# Side-chain changes in a minibinder for a fungal BAG domain

An aspartate sits at the edge of a patch of exposed leucines, placing a negative charge beside the greasiest part of the binding site. The site belongs to a BAG domain-containing protein from the fungal family Omphalotaceae. All structures and binding outcomes here are computed predictions, and none is measured in an assay.

Target sequence: MHLNIKWGKERTSFEFEDSLIPLRVLKNFISEWSHLPLESIKLIHSGAVLKDENAPLSSFRLRPNATIQVVGSADNISPPSHGGPTQKSETSTISQIQEQLTSIRSSLVPSLEKFLQTLHISSNPQPTTTVPPNSSTQFPPIQKEYARLSEMLLQSLLTLDAITIDREWELARQERKIAVKEVQGYLDQLDDTWNSRVR

Starting minibinder, 88 residues: SYEVREAERAIEEVYRIAAQGENADLRRIERLLEEVLANMRGLLDSEEKFERVRRALIKLRADQRIPRDIRKKFAKKMREVYEEQDAQ

Here is the predicted structure of the unmutated complex.
Amino acid sequence: MHLNIKWGKERTSFEFEDSLIPLRVLKNFISEWSHLPLESIKLIHSGAVLKDENAPLSSFRLRPNATIQVVGSADNISPPSHGGPTQKSETSTISQIQEQLTSIRSSLVPSLEKFLQTLHISSNPQPTTTVPPNSSTQFPPIQKEYARLSEMLLQSLLTLDAITIDREWELARQERKIAVKEVQGYLDQLDDTWNSRVR
Amino acid sequence: SYEVREAERAIEEVYRIAAQGENADLRRIERLLEEVLANMRGLLDSEEKFERVRRALIKLRADQRIPRDIRKKFAKKMREVYEEQDAQ
């Protein structure tokens, strides 16, 4: 049975052979990990305090990979140094955002610009020399390209929004907002041109 | 907080309605998304709570069961809420 433990910003996990161990055993592992006194620890799962220390973990209906929150009343104790090294930094996060934006500019923006030029040329009515537009045998490549670019730009916004930014990293958060604004601008440009052409 | 809980409830309801496929009530989806935005405006002074709701919206904005026009309109309104947060 795998359990995730969250204490404020600190996280760890424990693996038990089964769920028949008493709650007090879990509390002992958490006490050792957190350096909190055993008696000061409250364990919370799904908004409920786990109270009966002699009860097996199975009695609390904990699913595999359940998250248990720790609340302690001890004064300013040092958090444990559990967990692997974290290499994420504000600078590396800013680089990640800029790399995503550079990728969008190199892979989507040229296609967008070519497509917008195509729409401006097609807004000059040249005689369609031979074929009425109501034929079902002709797939509408401009409508397909509009849908493709529109979806890819929208998904690019989501990729930027998915980048995790620590609350203290104001420069990275600002960088993400700027990038999102730029990509939204491309999507607006596409939609404005498309809607002007089609009415 | 009340705003977070109400926003998360509205998001879950949007997913439930979107799962109805062709019978999905799109007008109700739009109203629920406006409710999310209104609750997010109640969170402008709490970056942690605002970010929690914003992250919960990531999968919704990619959900192709919701028409692209609705998803694009919502993304624009999210940008406006983002700019309001900056003005704090």
């Amino acid at each position: 049975m795998h359990l995730n433990i969250k204490w404020g910003k600190e996280r760890t996990s424990f693996e038990f052979e089964d769920s028949l161990i008493p709650l007090r055993v879990l509390k002992n592992f958490i006490s050792e990990w957190s350096h909190l006194p055993l008696e000061s620890i409250k364990l919370i799962h799904s908004g409920a305090v786990l109270k009966d220390e002699n009860a097996p973990l199975s009695s609390f209906r904990l699913r595999p990979n359940a998250t248990i929150q720790v609340v302690g009343s001890a004064d300013n104790i040092s958090p444990p140094s559990h967990g692997g090294p974290t290499q994420k930094s504000e600078t590396s996060t800013i680089s990640q955002i800029q790399e995503q934006l550079t990728s969008i500019r190199s892979s989507l923006v040229p296609s967008l610009e070519k497509f917008l030029q195509t729409l401006h040329i097609s807004s000059n009515p040249q005689p369609t020399t031979t074929v009425p537009p109501n034929s079902s045998t002709q797939f509408p490549p401009i409508q397909k390209e509009y849908a493709r670019l529109s979806e890819m730009l929208l998904q690019s916004l989501l990729t930027l929004d998915a980048i995790t930014i620590d609350r203290e990293w104001e420069l990275a958060r600002q960088e993400r907002k700027i990038a999102v604004k730029e990509v939204q601008g491309y999507l607006d440009q596409l939609d404005d041109t498309w809607n002007s052409r089609v009415r | 907080s009340y705003e977070v809980r109400e926003a998360e409830r509205a998001i879950e309801e949007v997913y439930r309605i979107a799962a109805q496929g062709e019978n999905a009530d799109l007008r109700r989806i739009e109203r629920l998304l406006e409710e999310v935005l209104a609750n997010m405006r109640g969170l402008l002074d709490s970056e942690e709570k605002f970010e929690r709701v914003r992250r919960a919206l990531i999968k919704l904005r990619a959900d192709q069961r919701i028409p692209r026009d609705i998803r694009k309109k919502f993304a624009k309104k999210m940008r406006e809420v983002y700019e309001e947060q900056d003005a704090q």

The binder meets the target mainly through its own helices 3 and 4. Each candidate is made from the best design so far, the incumbent, and compared with it.

## 1. R55->K and K72->R

Binder R55, on helix 3, grazes target T164. Binder K72, on helix 4, lies against target L154 and L187, hydrogen-bonds to Y146 and S150, and forms a salt bridge with D191.

This candidate is predicted to show weaker binding than the incumbent and is set aside. K55 makes no lasting contact. R72 keeps the leucine contacts and pairs with target D188 and D191, but loses the hydrogen bonds. Lysine's compact tip may fit better, although either change could be responsible.

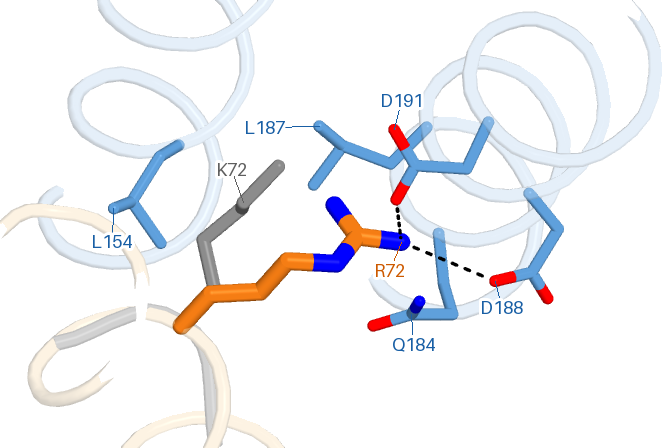
Binder K72->R near target L154, L187, D188 and D191, with the old binder overlaid on the new pose (old side chain gray, new orange, target blue). The close-ups each come from a single predicted structure, whose polar contacts are dashed; the text follows the consensus of the predictions, so the two can differ.

## 2. R55->P and D86->S

Binder R55 lightly touches target T164, while binder D86, late in helix 4, forms a salt bridge with target K177.

Following these changes, the binder is expected to bind far less tightly, so the incumbent stays. The candidate cannot be placed reliably on the target. Proline probably disrupts helix 3, and serine cannot supply the salt bridge.

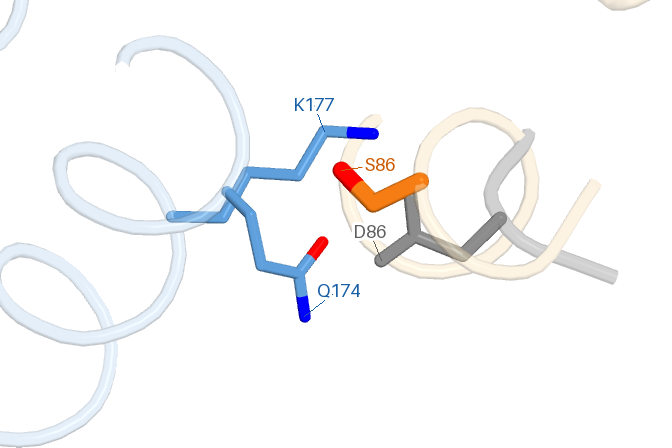
Binder D86->S, overlaid on the earlier pose, near target Q174 and K177.

## 3. R68->D and E83->Q

On binder helix 4, R68 rests against target A147 and S150 and pairs with E151. Binder E83 only brushes target K181.

Predicted affinity decreases sharply, and neither change is kept. No dependable binding geometry emerges. A plausible cause is that D68 would face target E151 with a like charge.

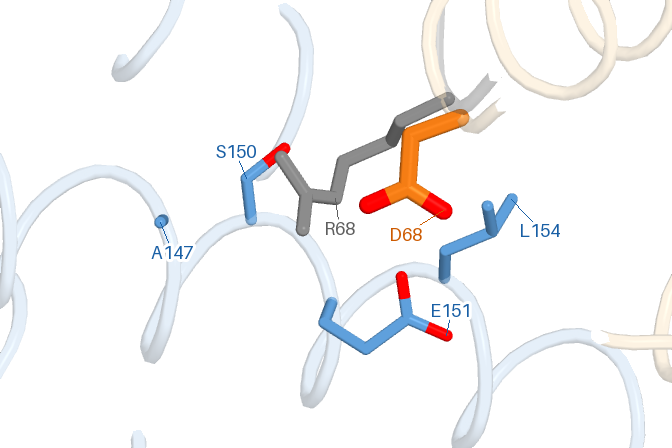
Binder R68->D, overlaid on the earlier pose, near target A147, S150, E151 and L154.

## 4. K72->I and K76->T

Binder K72 reaches across the target's leucines to D191. One turn along helix 4, K76 pairs with target D188.

This candidate is expected to show much weaker binding and is dropped. Its placement is uncertain, but both new side chains lack the charge to pair with the aspartates. Both also branch near the backbone, which may strain the helix.

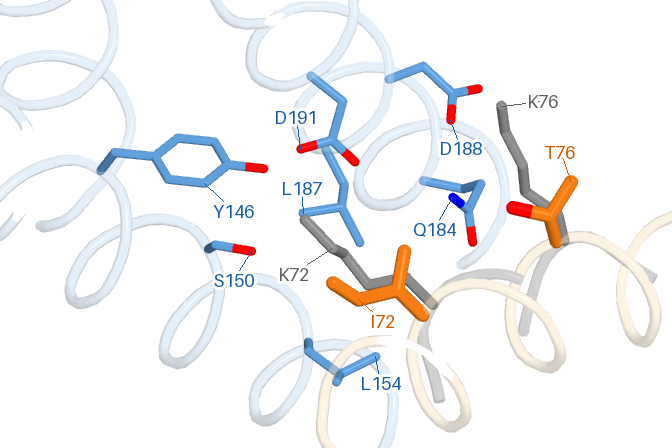
Binder K72->I and K76->T, overlaid on the earlier pose, near target L154, L187, D188 and D191.

## 5. A62->H and K72->H

Binder A62, on helix 3, skims target Q155 and L158. Binder K72 has its polar contacts with target Y146, S150 and D191.

With both histidines, the binder is predicted to bind less tightly, and the starting design remains the incumbent. No reliable complex is available to inspect. Histidine, shorter than lysine and mostly neutral, probably replaces K72 poorly, and it may crowd position 62.

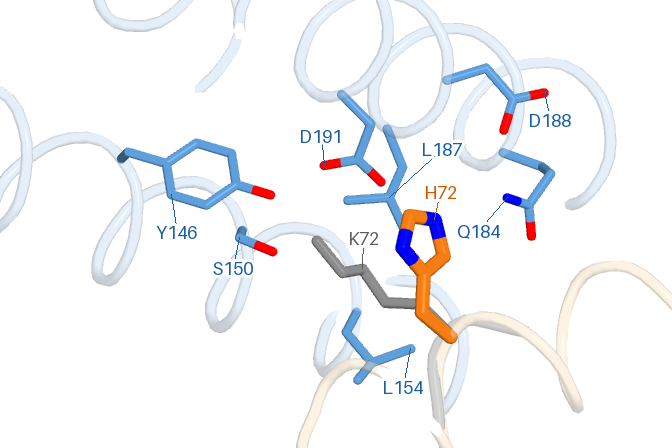
Binder K72->H, overlaid on the earlier pose, near target Y146, S150, L154 and D191.

## 6. D86->Q

Binder D86 lies against target K177 and pairs with its charge.

Computed affinity increases greatly, and this candidate becomes the incumbent. The binder shifts on the target, and Q86 now rests against target R173 and hydrogen-bonds to it. The benefit may come from the altered placement more than from glutamine's own contact.

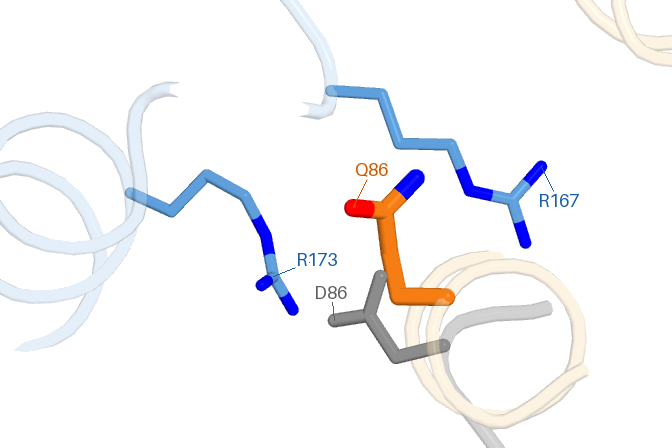
Binder D86->Q near target R167 and R173, with the old binder overlaid on the new pose.

## 7. Y2->S and A62->V

Binder Y2, on helix 1, has no persistent target contact. Binder A62 just reaches target Q155 and L158.

This candidate is predicted to show far weaker binding and is discarded. S2 makes no lasting contact either, but the binder moves and V62 meets target F29. Binder I58 and R61 lose their respective packing and salt bridge with target D161. Position 62 may have little room, consistent with the histidine candidate, though neither isolates it.

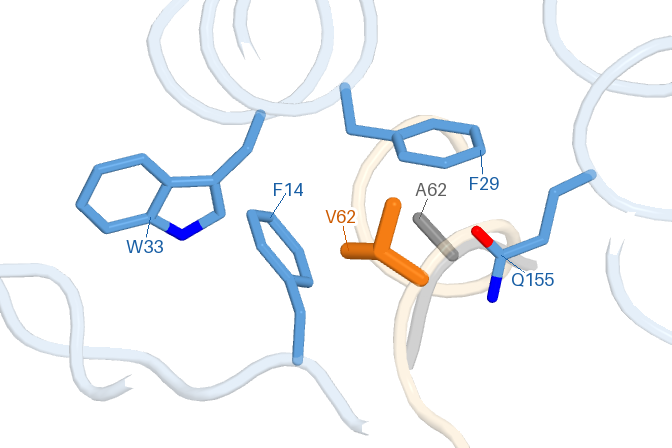
Binder A62->V with target F14, F29, W33 and Q155, the old binder overlaid on the new pose.

## 8. K49->R and R55->P

On binder helix 3, K49 has no regular partner, while R55 now hydrogen-bonds to the backbone of target A162.

Following these changes, the binder is expected to bind much less tightly, and the incumbent stands. Again a proline candidate cannot be placed with confidence. Proline lacks the backbone NH that a helix needs, making it the likelier cause.

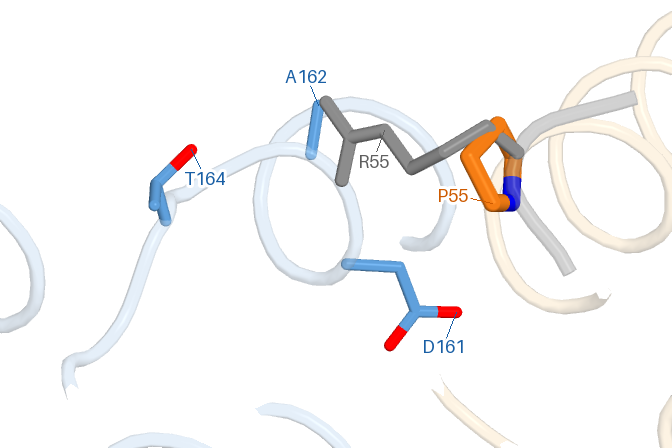
Binder R55->P near target D161, A162 and T164.

## 9. R55->Q and Y82->D

Binder R55 hydrogen-bonds to the target backbone at A162, and binder Y82, on helix 4, to target R176.

Modelled affinity increases, and both changes carry forward. Q55 preserves the backbone bond, which evidently needs no positive charge. D82 finds no stable partner. Elsewhere, binder M78 settles against target D161, while binder Q86 loses its hydrogen bond to target R173. These contacts do not clearly explain the gain.

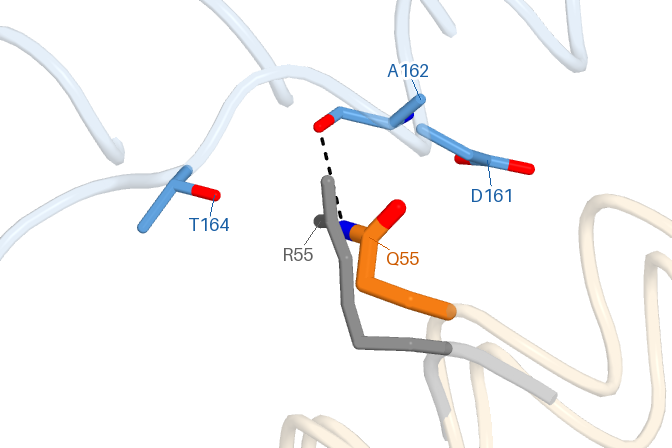
Binder R55->Q near target D161, A162 and T164.

## 10. E47->A

Binder E47, on helix 3, forms a salt bridge with R167 in a target loop.

This candidate is predicted to bind on par with the incumbent, which is retained. A47 gives up the contact, suggesting that this ion pair contributes little, perhaps because water competes for both charges.

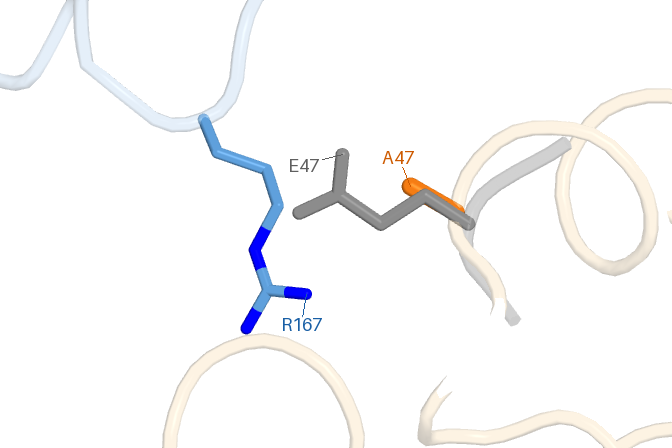
Binder E47->A near target R167.

## 11. E51->D

Binder E51, on helix 3, makes glancing contact with target T164.

After this change, the binder is expected to bind about as tightly, so E51 stays. The shorter aspartate has no consistent contact, and there is probably little to lose here.

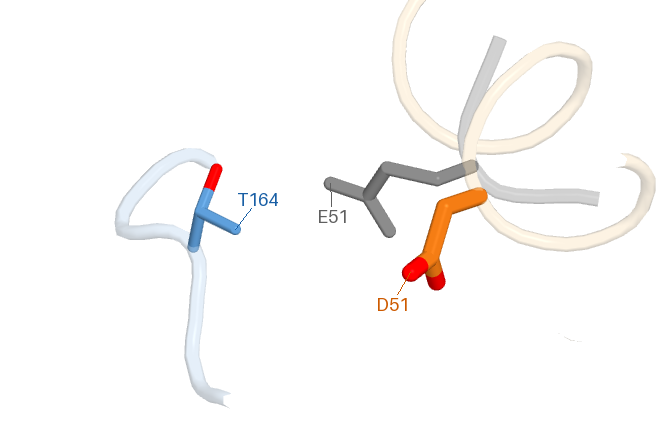
Binder E51->D near target T164.

## 12. Q64->K

Binder Q64, in the loop between helices 3 and 4, leans on target E151.

Predicted affinity is roughly maintained, and the incumbent is unchanged. K64 touches the same glutamate without forming a salt bridge, which may be why the added charge brings no clear benefit.

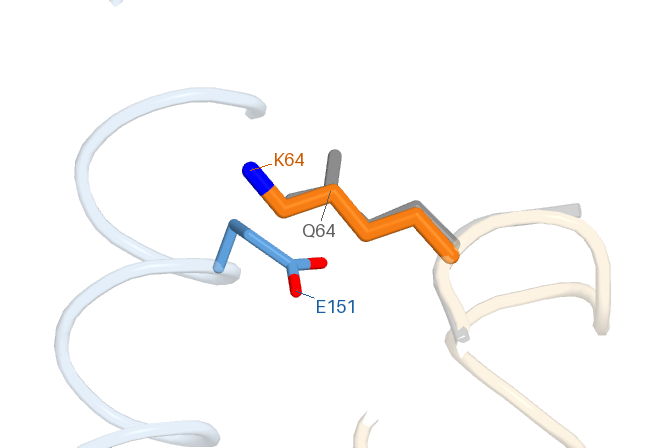
Binder Q64->K near target E151.

## 13. R61->L and Q86->D

Binder R61, on helix 3, lies against target L158 and pairs with D161. Binder Q86 rests on target R173.

This candidate is predicted to show stronger binding and becomes the incumbent. L61 keeps the contact with target L158, and D86 forms a salt bridge with target R173, rather than its original partner K177. Binder I58 gains packing against target L158, while binder R68 adds a hydrogen bond to target S150 and packing against E151. Better hydrophobic fit and the new ion pair may both help, but their shares cannot be separated.

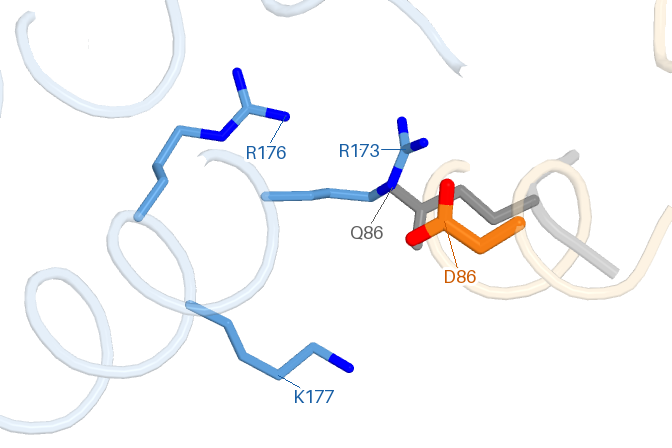
Binder Q86->D near target R173, R176 and K177.

## 14. Q85->E

Binder Q85, on helix 4, scarcely reaches target R167.

Following this change, the binder is expected to bind about as tightly as the incumbent, so Q85 stays. E85 pairs with target R167 and R173. The backbone of binder L44 also hydrogen-bonds to target R167, and binder E51 to target T164. However, binder R68 loses its hydrogen bond to target S150 and its packing against L154. Gains at one end of the interface may be offset at the other.

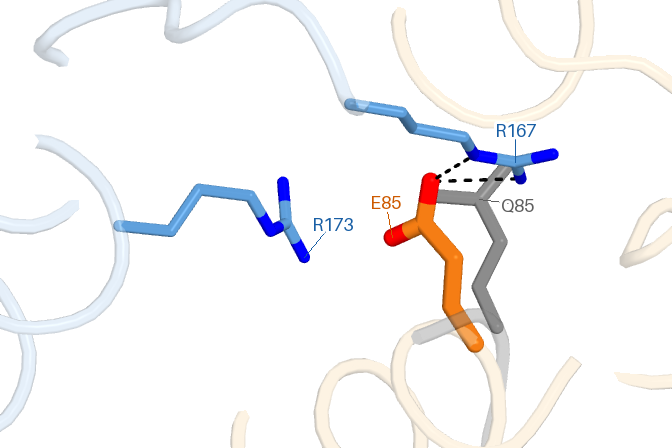
Binder Q85->E near target R167 and R173.

## 15. D86->E

Binder D86 forms a salt bridge with target R173.

Computed affinity is about maintained, and the change is not adopted. The longer E86 pairs with both target R173 and K177. The cost of ordering a more flexible side chain may cancel the added attraction.

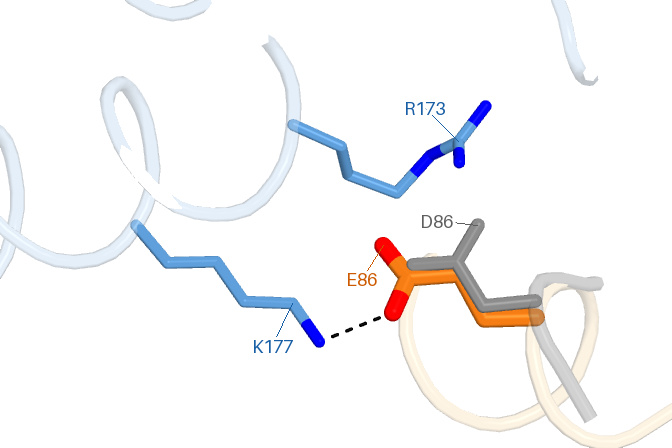
Binder D86->E near target R173 and K177.

## What the predictions favor

The best design is candidate 13, predicted with a confident interface to bind far more strongly than the start. It carries R55->Q, R61->L and Y82->D, with position 86 back at aspartate.

Final sequence: SYEVREAERAIEEVYRIAAQGENADLRRIERLLEEVLANMRGLLDSEEKFERVRQALIKLLADQRIPRDIRKKFAKKMREVDEEQDAQ

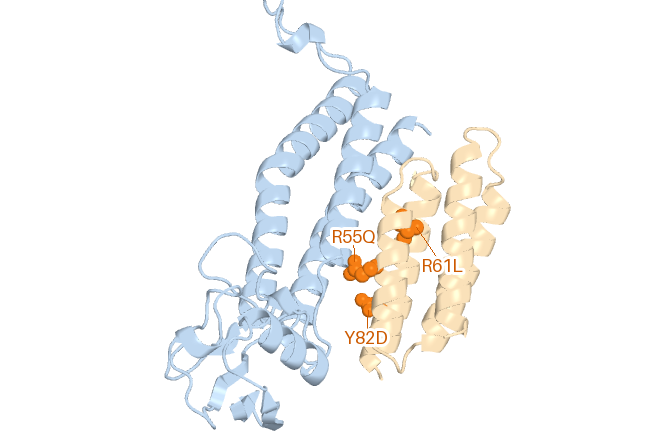
The final complex, with the target pale blue, the binder pale orange and side chains that differ from the start as orange spheres.

On binder helix 3, the predictions favor hydrophobic side chains at 58 and 61 against target L158, a hydrogen-bond donor at 55 for the backbone of target A162, and probably a small residue at 62. Target D161, the aspartate beside the leucines, is met by packing from binder I58 and M78 and a salt bridge from binder R79.

On helix 4, they favor long, positive side chains that cross the target's leucines to reach its acids. Binder R68 and R71 pair with target E151, and binder K72 with target D191, while nearby binder K76 pairs with target D188. At binder position 86, either acid suits target R173 in the final arrangement.

The predictions argue against proline at binder position 55, bulk at 62, and loss of positive charge at 68, 72 or 76, although each warning rests on paired changes. Extra salt bridges to target R167, R173 and K177 bring no clear predicted gain once the rest of the interface is in place.